User: The target is a DUF3892 domain-containing protein from Oerskovia, possibly just one domain of it, and the binder is a nanobody.

Target sequence: MPFIRAIRTMQLDPDSEDEHPSGEPVEHLVAVLHSVTTTGTTTATSVVGVHRRIMAGERFRTFDERNHHQADVVARTDHHGHRALSTTVDGRTSDHLWRLPRF

Starting nanobody: EVQLVESGGGLVQPGGSLTLSCAASGFTVSSYIMAWYRQAPGKKRELVAAIFVGGDLAYMDSVKGRFTISRDNAKNSVYLQMNSLRAEDTAVYYCARLSPTRFDVDSWGQGTLVTVSS

Predicted complex (target, then binder):
């Protein structure tokens, strides 16, 4: 069971000459760093790759080294039909994925 | 010695197509994450497309459906097919090798200029 420990994001269509003035930037997940244990060497995998592995029955969890919090990773399809990921804690939606360190 | 040599850049009209090539030596392209980055004048270098070790692809949103990254392991080369080009695609395009464990660039090519202009 891999632990996702960091995320790589991009801003969606940043047609702005500066930061998004009306609120938080809209981001999408591009890749993750994950590992076999909660520490040690990571592997970089695309969001599409993680999604495919979850749909094939592999279990992924997030792990935050700072507070040791974990969440289950769930494969989702967004409103545009794109593959996406979310996290749950005890079956309830969590933002834990988006609180992980960026790389 | 690791080398990445880009080719295929040039001047093209809006709506046109180009194929960029990246010839790699000193390593096997299938063992690394390979990517194309671009840098427009006055802007930071940004990821355009990546092909992961297992063959999965990632694209920036503005190029999805228009650009295709691919890899030819027999030629040890990576390509970027660019269709429906726009003026905003004008940039120097760089081939890059990324660490499969850290997703950081450890080798850059010299770049090839793509100009999309009437």

What is the site like?

Model: It consists mostly of strands, with adjoining loops and part of a helix. All structures and outcomes here come from computation, not measurement. Numbering runs sequentially along each chain, without an antibody scheme.

In the binder's CDR2, Phe52 rests on target Ala31, Ala44, Thr45 and Ser46, while Asp56 forms a salt bridge with target Arg52. In CDR3, Pro100, Thr101 and Phe103 meet target Arg8, Thr41, Thr42, Ala44 and the target's own Phe103. Framework Leu47 and Met60 lie against target Met10, and Asp61 hydrogen-bonds to target His28.

User: Categorise the binder mutations Thr101Leu plus Phe103Tyr: affinity-enhancing, affinity-reducing or affinity-neutral.

Model: Strongly affinity-reducing, by prediction. In CDR3, Thr101 contacts target Thr41 and Thr42, with a backbone hydrogen bond to the latter, and Phe103 sits against target Arg8, Ala44 and Phe103. The candidate removes one hydroxyl and adds another, and cannot be placed reliably. Either mutation could be responsible.

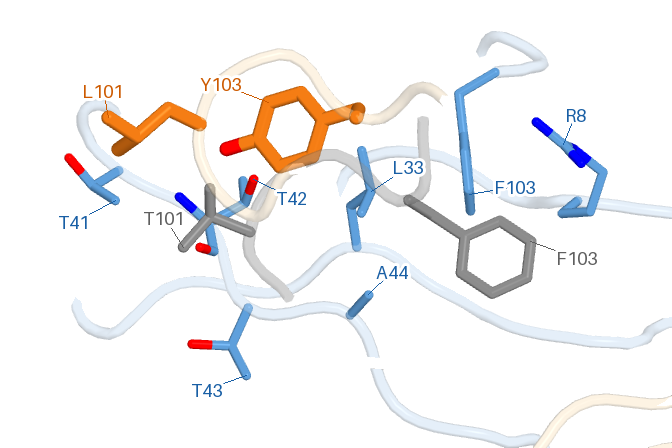
Thr101Leu and Phe103Tyr overlaid on the earlier pose, with old side chains gray, new ones orange and target residues, including Arg8, Thr41 and Thr42, blue. Only one of the repeated predictions is pictured each time, with dashes for its possible hydrogen bonds; the discussion ignores those that don't recur across predictions.

User: Is the Ala58Ile candidate predicted to bind more strongly?

Model: Yes, it is predicted to bind far more strongly, and becomes the running best. Alanine at this CDR2 position only grazes target Val30, whereas isoleucine packs against it, probably burying more hydrophobic surface. Elsewhere, binder Asp61 gains contact with target Leu12, and binder Thr101 loses its packing against target Thr42.

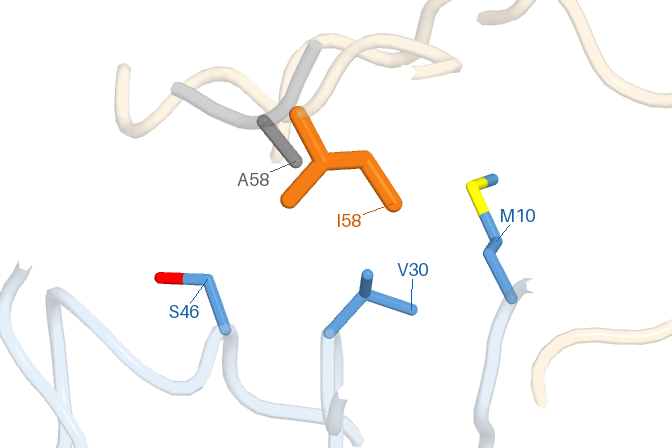
Ala58Ile beside target Met10, Val30 and Ser46.

User: True or false: Phe52Tyr with Asp56Asn would outperform the running best.

Model: False, it is expected to underperform badly. In the running best's CDR2, Phe52 covers four target residues, while Asp56 pairs with target Arg52 and hydrogen-bonds to target Ser46 and the Gly49 backbone. No dependable complex emerges for the candidate. The added hydroxyl may crowd the ring's site, or the lost charge may matter.

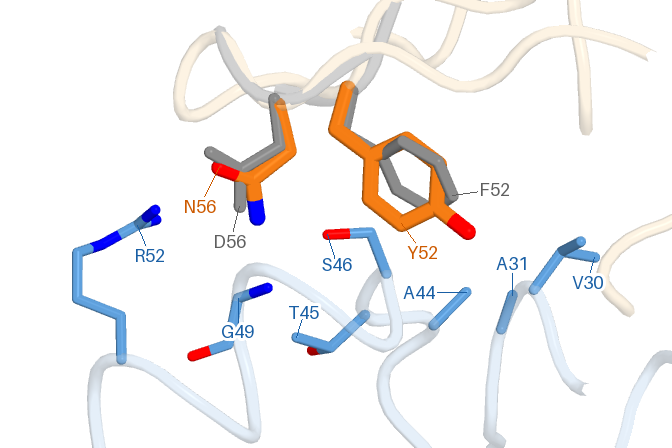
Phe52Tyr and Asp56Asn overlaid on the earlier pose, near target Ala31, Ser46 and Arg52.

User: How would you categorise Pro100Trp?

Model: As sharply affinity-reducing in the prediction. The backbone of CDR3 Pro100 hydrogen-bonds to that of target Ala44, and with tryptophan the binding arrangement is uncertain. Proline restricts backbone motion, so it may hold the loop in a shape that suits this strand.

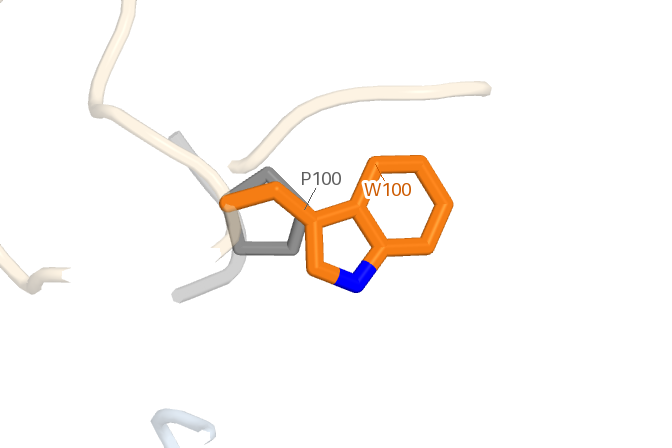
Pro100Trp, with no target residue close enough to draw.

User: Is Ile58Val predicted to strengthen binding?

Model: No, predicted binding is much weaker. Valine is one carbon smaller than the isoleucine lying against target Val30, and the candidate has no trustworthy placement. Shorter reach cannot be the whole explanation, since the starting design finds a pose with the still smaller alanine.

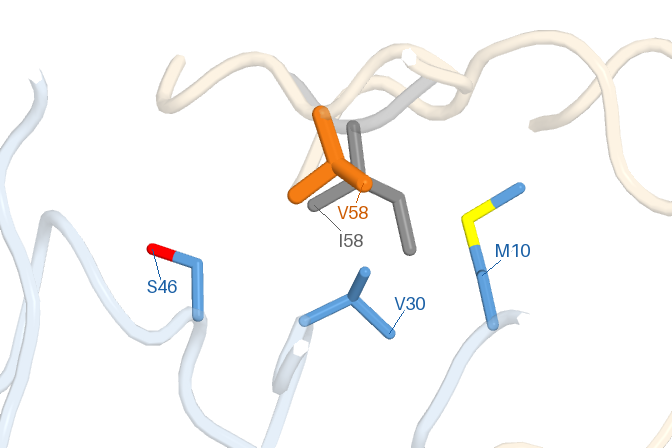
Ile58Val beside target Met10, Val30 and Ser46.

User: True or false: Thr101Val with Phe103Trp would beat the running best.

Model: False, it is predicted to fall far behind. Valine keeps the branched shape of the threonine beside target Thr41 but lacks its hydroxyl, and tryptophan enlarges the ring that meets target Arg8, Ala44 and Phe103. With the complex unresolved and two CDR3 mutations together, the cause stays open.

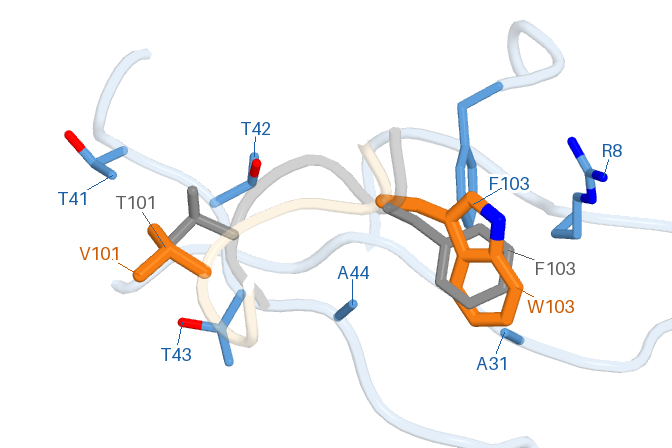
Thr101Val and Phe103Trp near target Arg8, Thr41, Thr42 and Phe103.

User: Categorise Asp56Leu: enhancing, reducing or neutral.

Model: Predicted affinity is greatly reduced, and no clear pose emerges. Leucine's side chain can supply neither the salt bridge to target Arg52 nor the hydrogen bonds to target Ser46 and Gly49. This single mutation suggests that those polar contacts matter to CDR2.

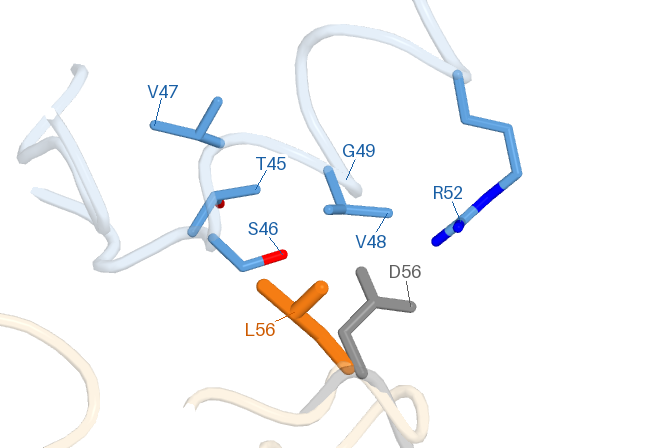
Asp56Leu overlaid on the earlier pose, near target Ser46, Gly49 and Arg52.

User: Is the Arg102Asn candidate predicted to bind more tightly?

Model: Yes, its modelled binding is stronger, so Asn102 joins Ile58 in the running best. Both arginine and asparagine at this CDR3 position merely brush target Leu33 and Phe103, so the contacts do not explain the gain. Shedding a positive charge near an arginine-bearing site might help.

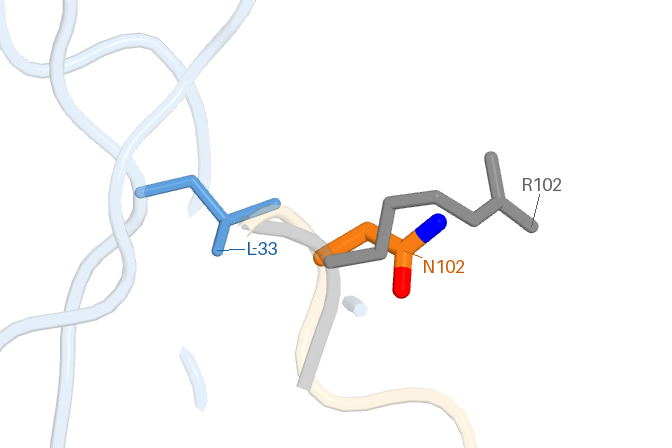
Arg102Asn beside target Leu33.

User: True or false: Ile33Leu would outperform the running best.

Model: False, it is expected to underperform. Either side chain at this CDR1 position makes only glancing contact with target Ala44, and binder Asp61 even gains packing against target His28. The contacts leave the decline unexplained.

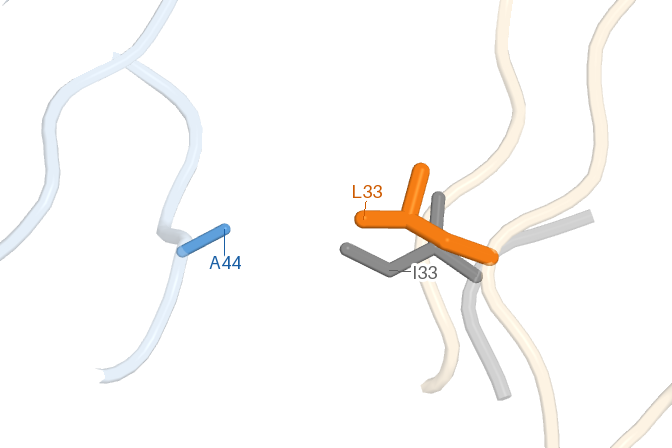
Ile33Leu beside target Ala44.

User: Which category fits Phe52His with Pro100Ile?

Model: Affinity-reducing, by a large predicted margin. Histidine puts a smaller, more polar ring where Phe52 covers target Ala31 and Ala44 through Ser46. Isoleucine removes proline's constraint at the backbone bond to target Ala44. The candidate's placement is unreliable, and neither mutation can be blamed alone.

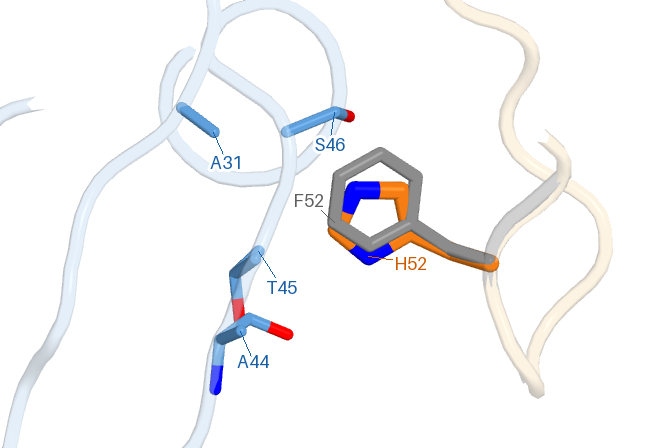
Phe52His overlaid on the earlier pose, near target Ala31, Ala44, Thr45 and Ser46.

User: Is Thr101Val with Phe103Pro predicted to bind more strongly?

Model: No, it is predicted to bind far more weakly, without a settled pose. Proline removes the aromatic ring facing target Arg8, Ala44 and Phe103, and may distort CDR3. However, valine again replaces the threonine beside target Thr41 and Thr42, so the effects cannot be separated.

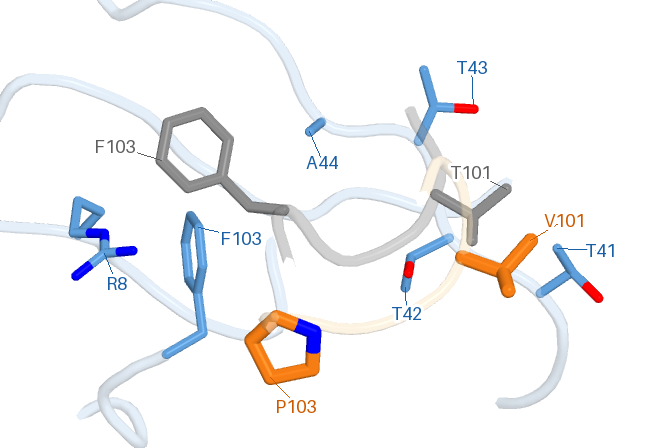
Thr101Val and Phe103Pro overlaid on the earlier pose, near target Arg8, Thr41 and Phe103.

User: True or false: Pro100Leu would improve on the running best.

Model: False, its computed binding is weaker. Leucine keeps the backbone hydrogen bond to target Ala44, so no lost contact accounts for this. Proline's rigidity is a plausible advantage, and tryptophan's extra bulk could explain its steeper drop.

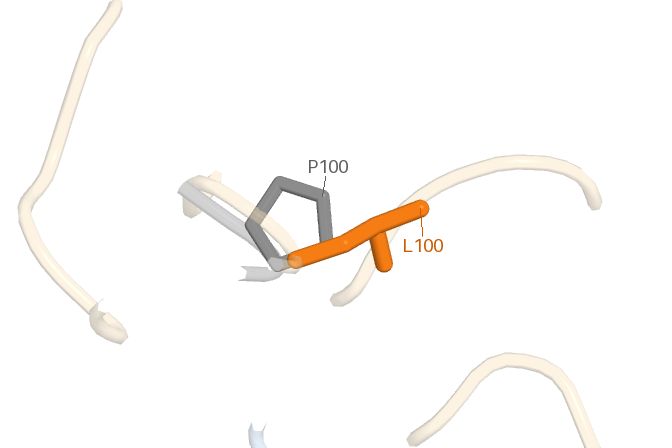
Pro100Leu, with no target residue near enough to show.

User: Categorise Phe103Glu.

Model: Heavily affinity-reducing, as modelled. Glutamate could in principle pair with target Arg8, but no convincing complex results. The phenyl ring's broad contact with target Arg8, Ala44 and Phe103 seems more useful to CDR3 than a complementary charge.

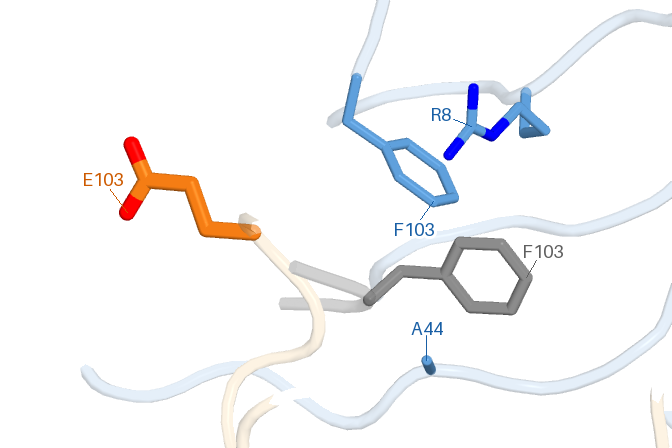
Phe103Glu overlaid on the earlier pose, near target Arg8, Ala44 and Phe103.

User: Is Phe103Asp predicted to give stronger binding?

Model: No, expected binding is far weaker, and the pose is again uncertain. Aspartate is shorter than glutamate and likewise offers no flat, nonpolar face to target Arg8 and Phe103. That supports a need for the ring.

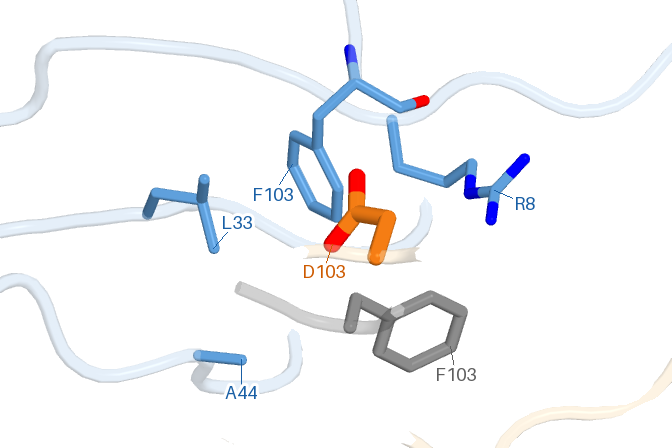
Phe103Asp overlaid on the earlier pose, near target Arg8, Leu33, Ala44 and Phe103.

User: True or false: Gly54Asp with Leu57Thr would outperform the running best.

Model: True, it is predicted to outperform it, and both CDR2 mutations carry forward. Gly54 has no stable target contact, whereas Asp54 forms a second salt bridge to target Arg52. Position 57 makes no lasting contact either way. Binder Asp61 gains a hydrogen bond to the target's Asp13 backbone, while binder Phe103 loses its packing against target Ala44. The salt bridge is an appealing explanation, but this pair does not isolate it.

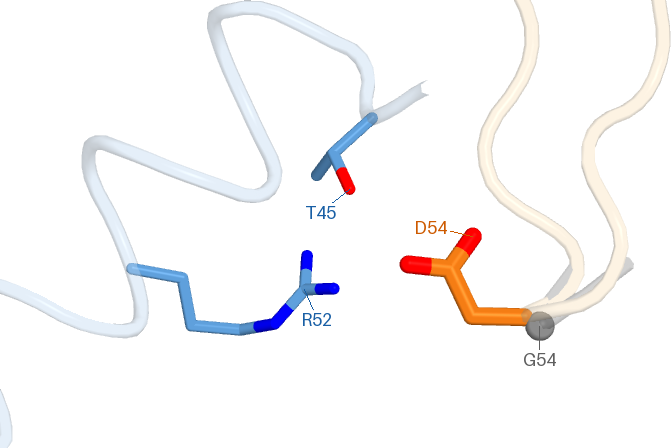
Gly54Asp beside target Thr45 and Arg52.

User: Categorise Asp54Gly with Asn102Arg.

Model: Affinity-reducing, according to the prediction. Glycine gives up the added salt bridge to target Arg52, and position 102 still only skims target Leu33 and Phe103. Binder Asp56 loses its bond to the target's Gly49 backbone, though binder Phe103 regains target Ala44. Thr57 remains, so it seems unable to make up for the two reversions.

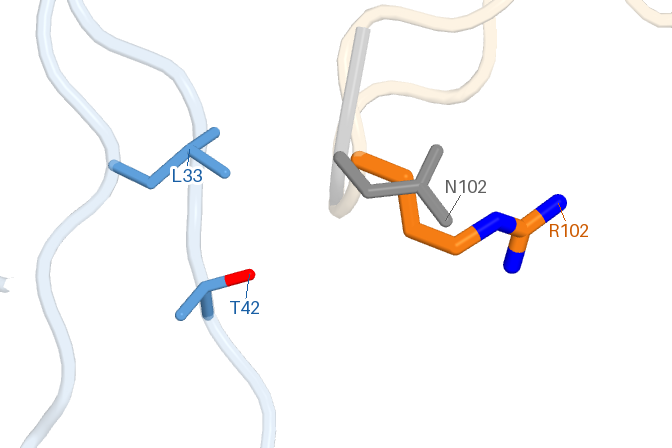
Asn102Arg beside target Leu33 and Thr42.

User: Is the Ile58Ala candidate predicted to bind more strongly?

Model: No, it is predicted to bind much more weakly. Packing against target Val30 dwindles to a graze. Binder Asp56 loses its bond to target Ser46, and binder Asp61 loses both its bond and its packing with target Asp13. New packing of binder Asp61 against target His28, and binder Phe103 against target Ala44, does not compensate. Isoleucine may therefore steady neighbouring contacts too.

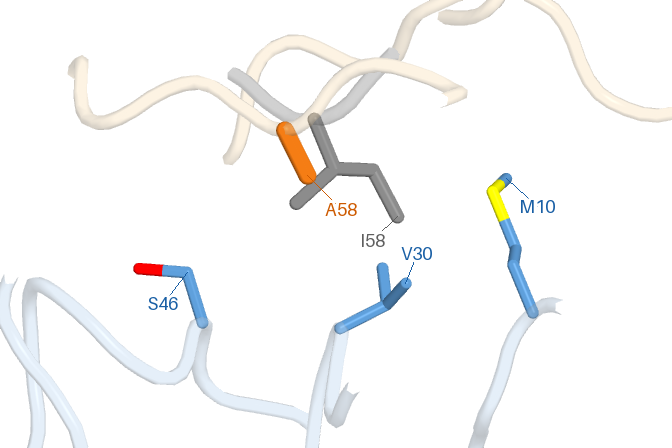
Ile58Ala beside target Met10, Val30 and Ser46.

User: Which design is best overall?

Model: The one carrying Gly54Asp, Leu57Thr, Ala58Ile and Arg102Asn. It is predicted to bind far better than the start, with a confidently modelled interface.

Final sequence: EVQLVESGGGLVQPGGSLTLSCAASGFTVSSYIMAWYRQAPGKKRELVAAIFVDGDTIYMDSVKGRFTISRDNAKNSVYLQMNSLRAEDTAVYYCARLSPTNFDVDSWGQGTLVTVSS

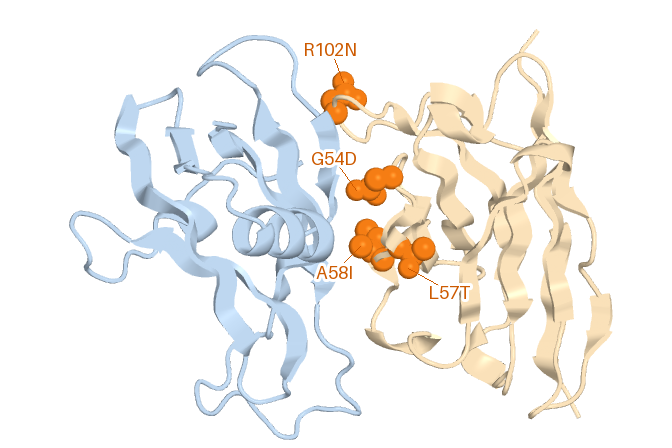
The whole final complex, with the target pale blue, the binder pale orange and side chains that differ from the start as orange spheres.

User: What does this target want from a binder?

Model: In CDR2, the predictions favor isoleucine at 58 against target Val30 and aspartate at 56 facing target Ser46, Gly49 and Arg52. They also favor Phe52 over the strands and a second aspartate at 54, although neither position changes alone.

In CDR3, they favor proline at 100 for the backbone pairing with target Ala44, asparagine over arginine at 102, and phenylalanine at 103 against target Arg8 and Phe103. Binder Thr101 stays beside target Thr41 and Thr42, on evidence from paired mutations only. Framework Leu47 and Asp61, never varied, complete the interface around target Met10, Leu12, Asp13 and His28.

The predictions argue against shrinking binder Ile58, putting leucine at 33 or 56, replacing Pro100 with a bulky hydrophobic residue, or trading the ring at 103 for an acid.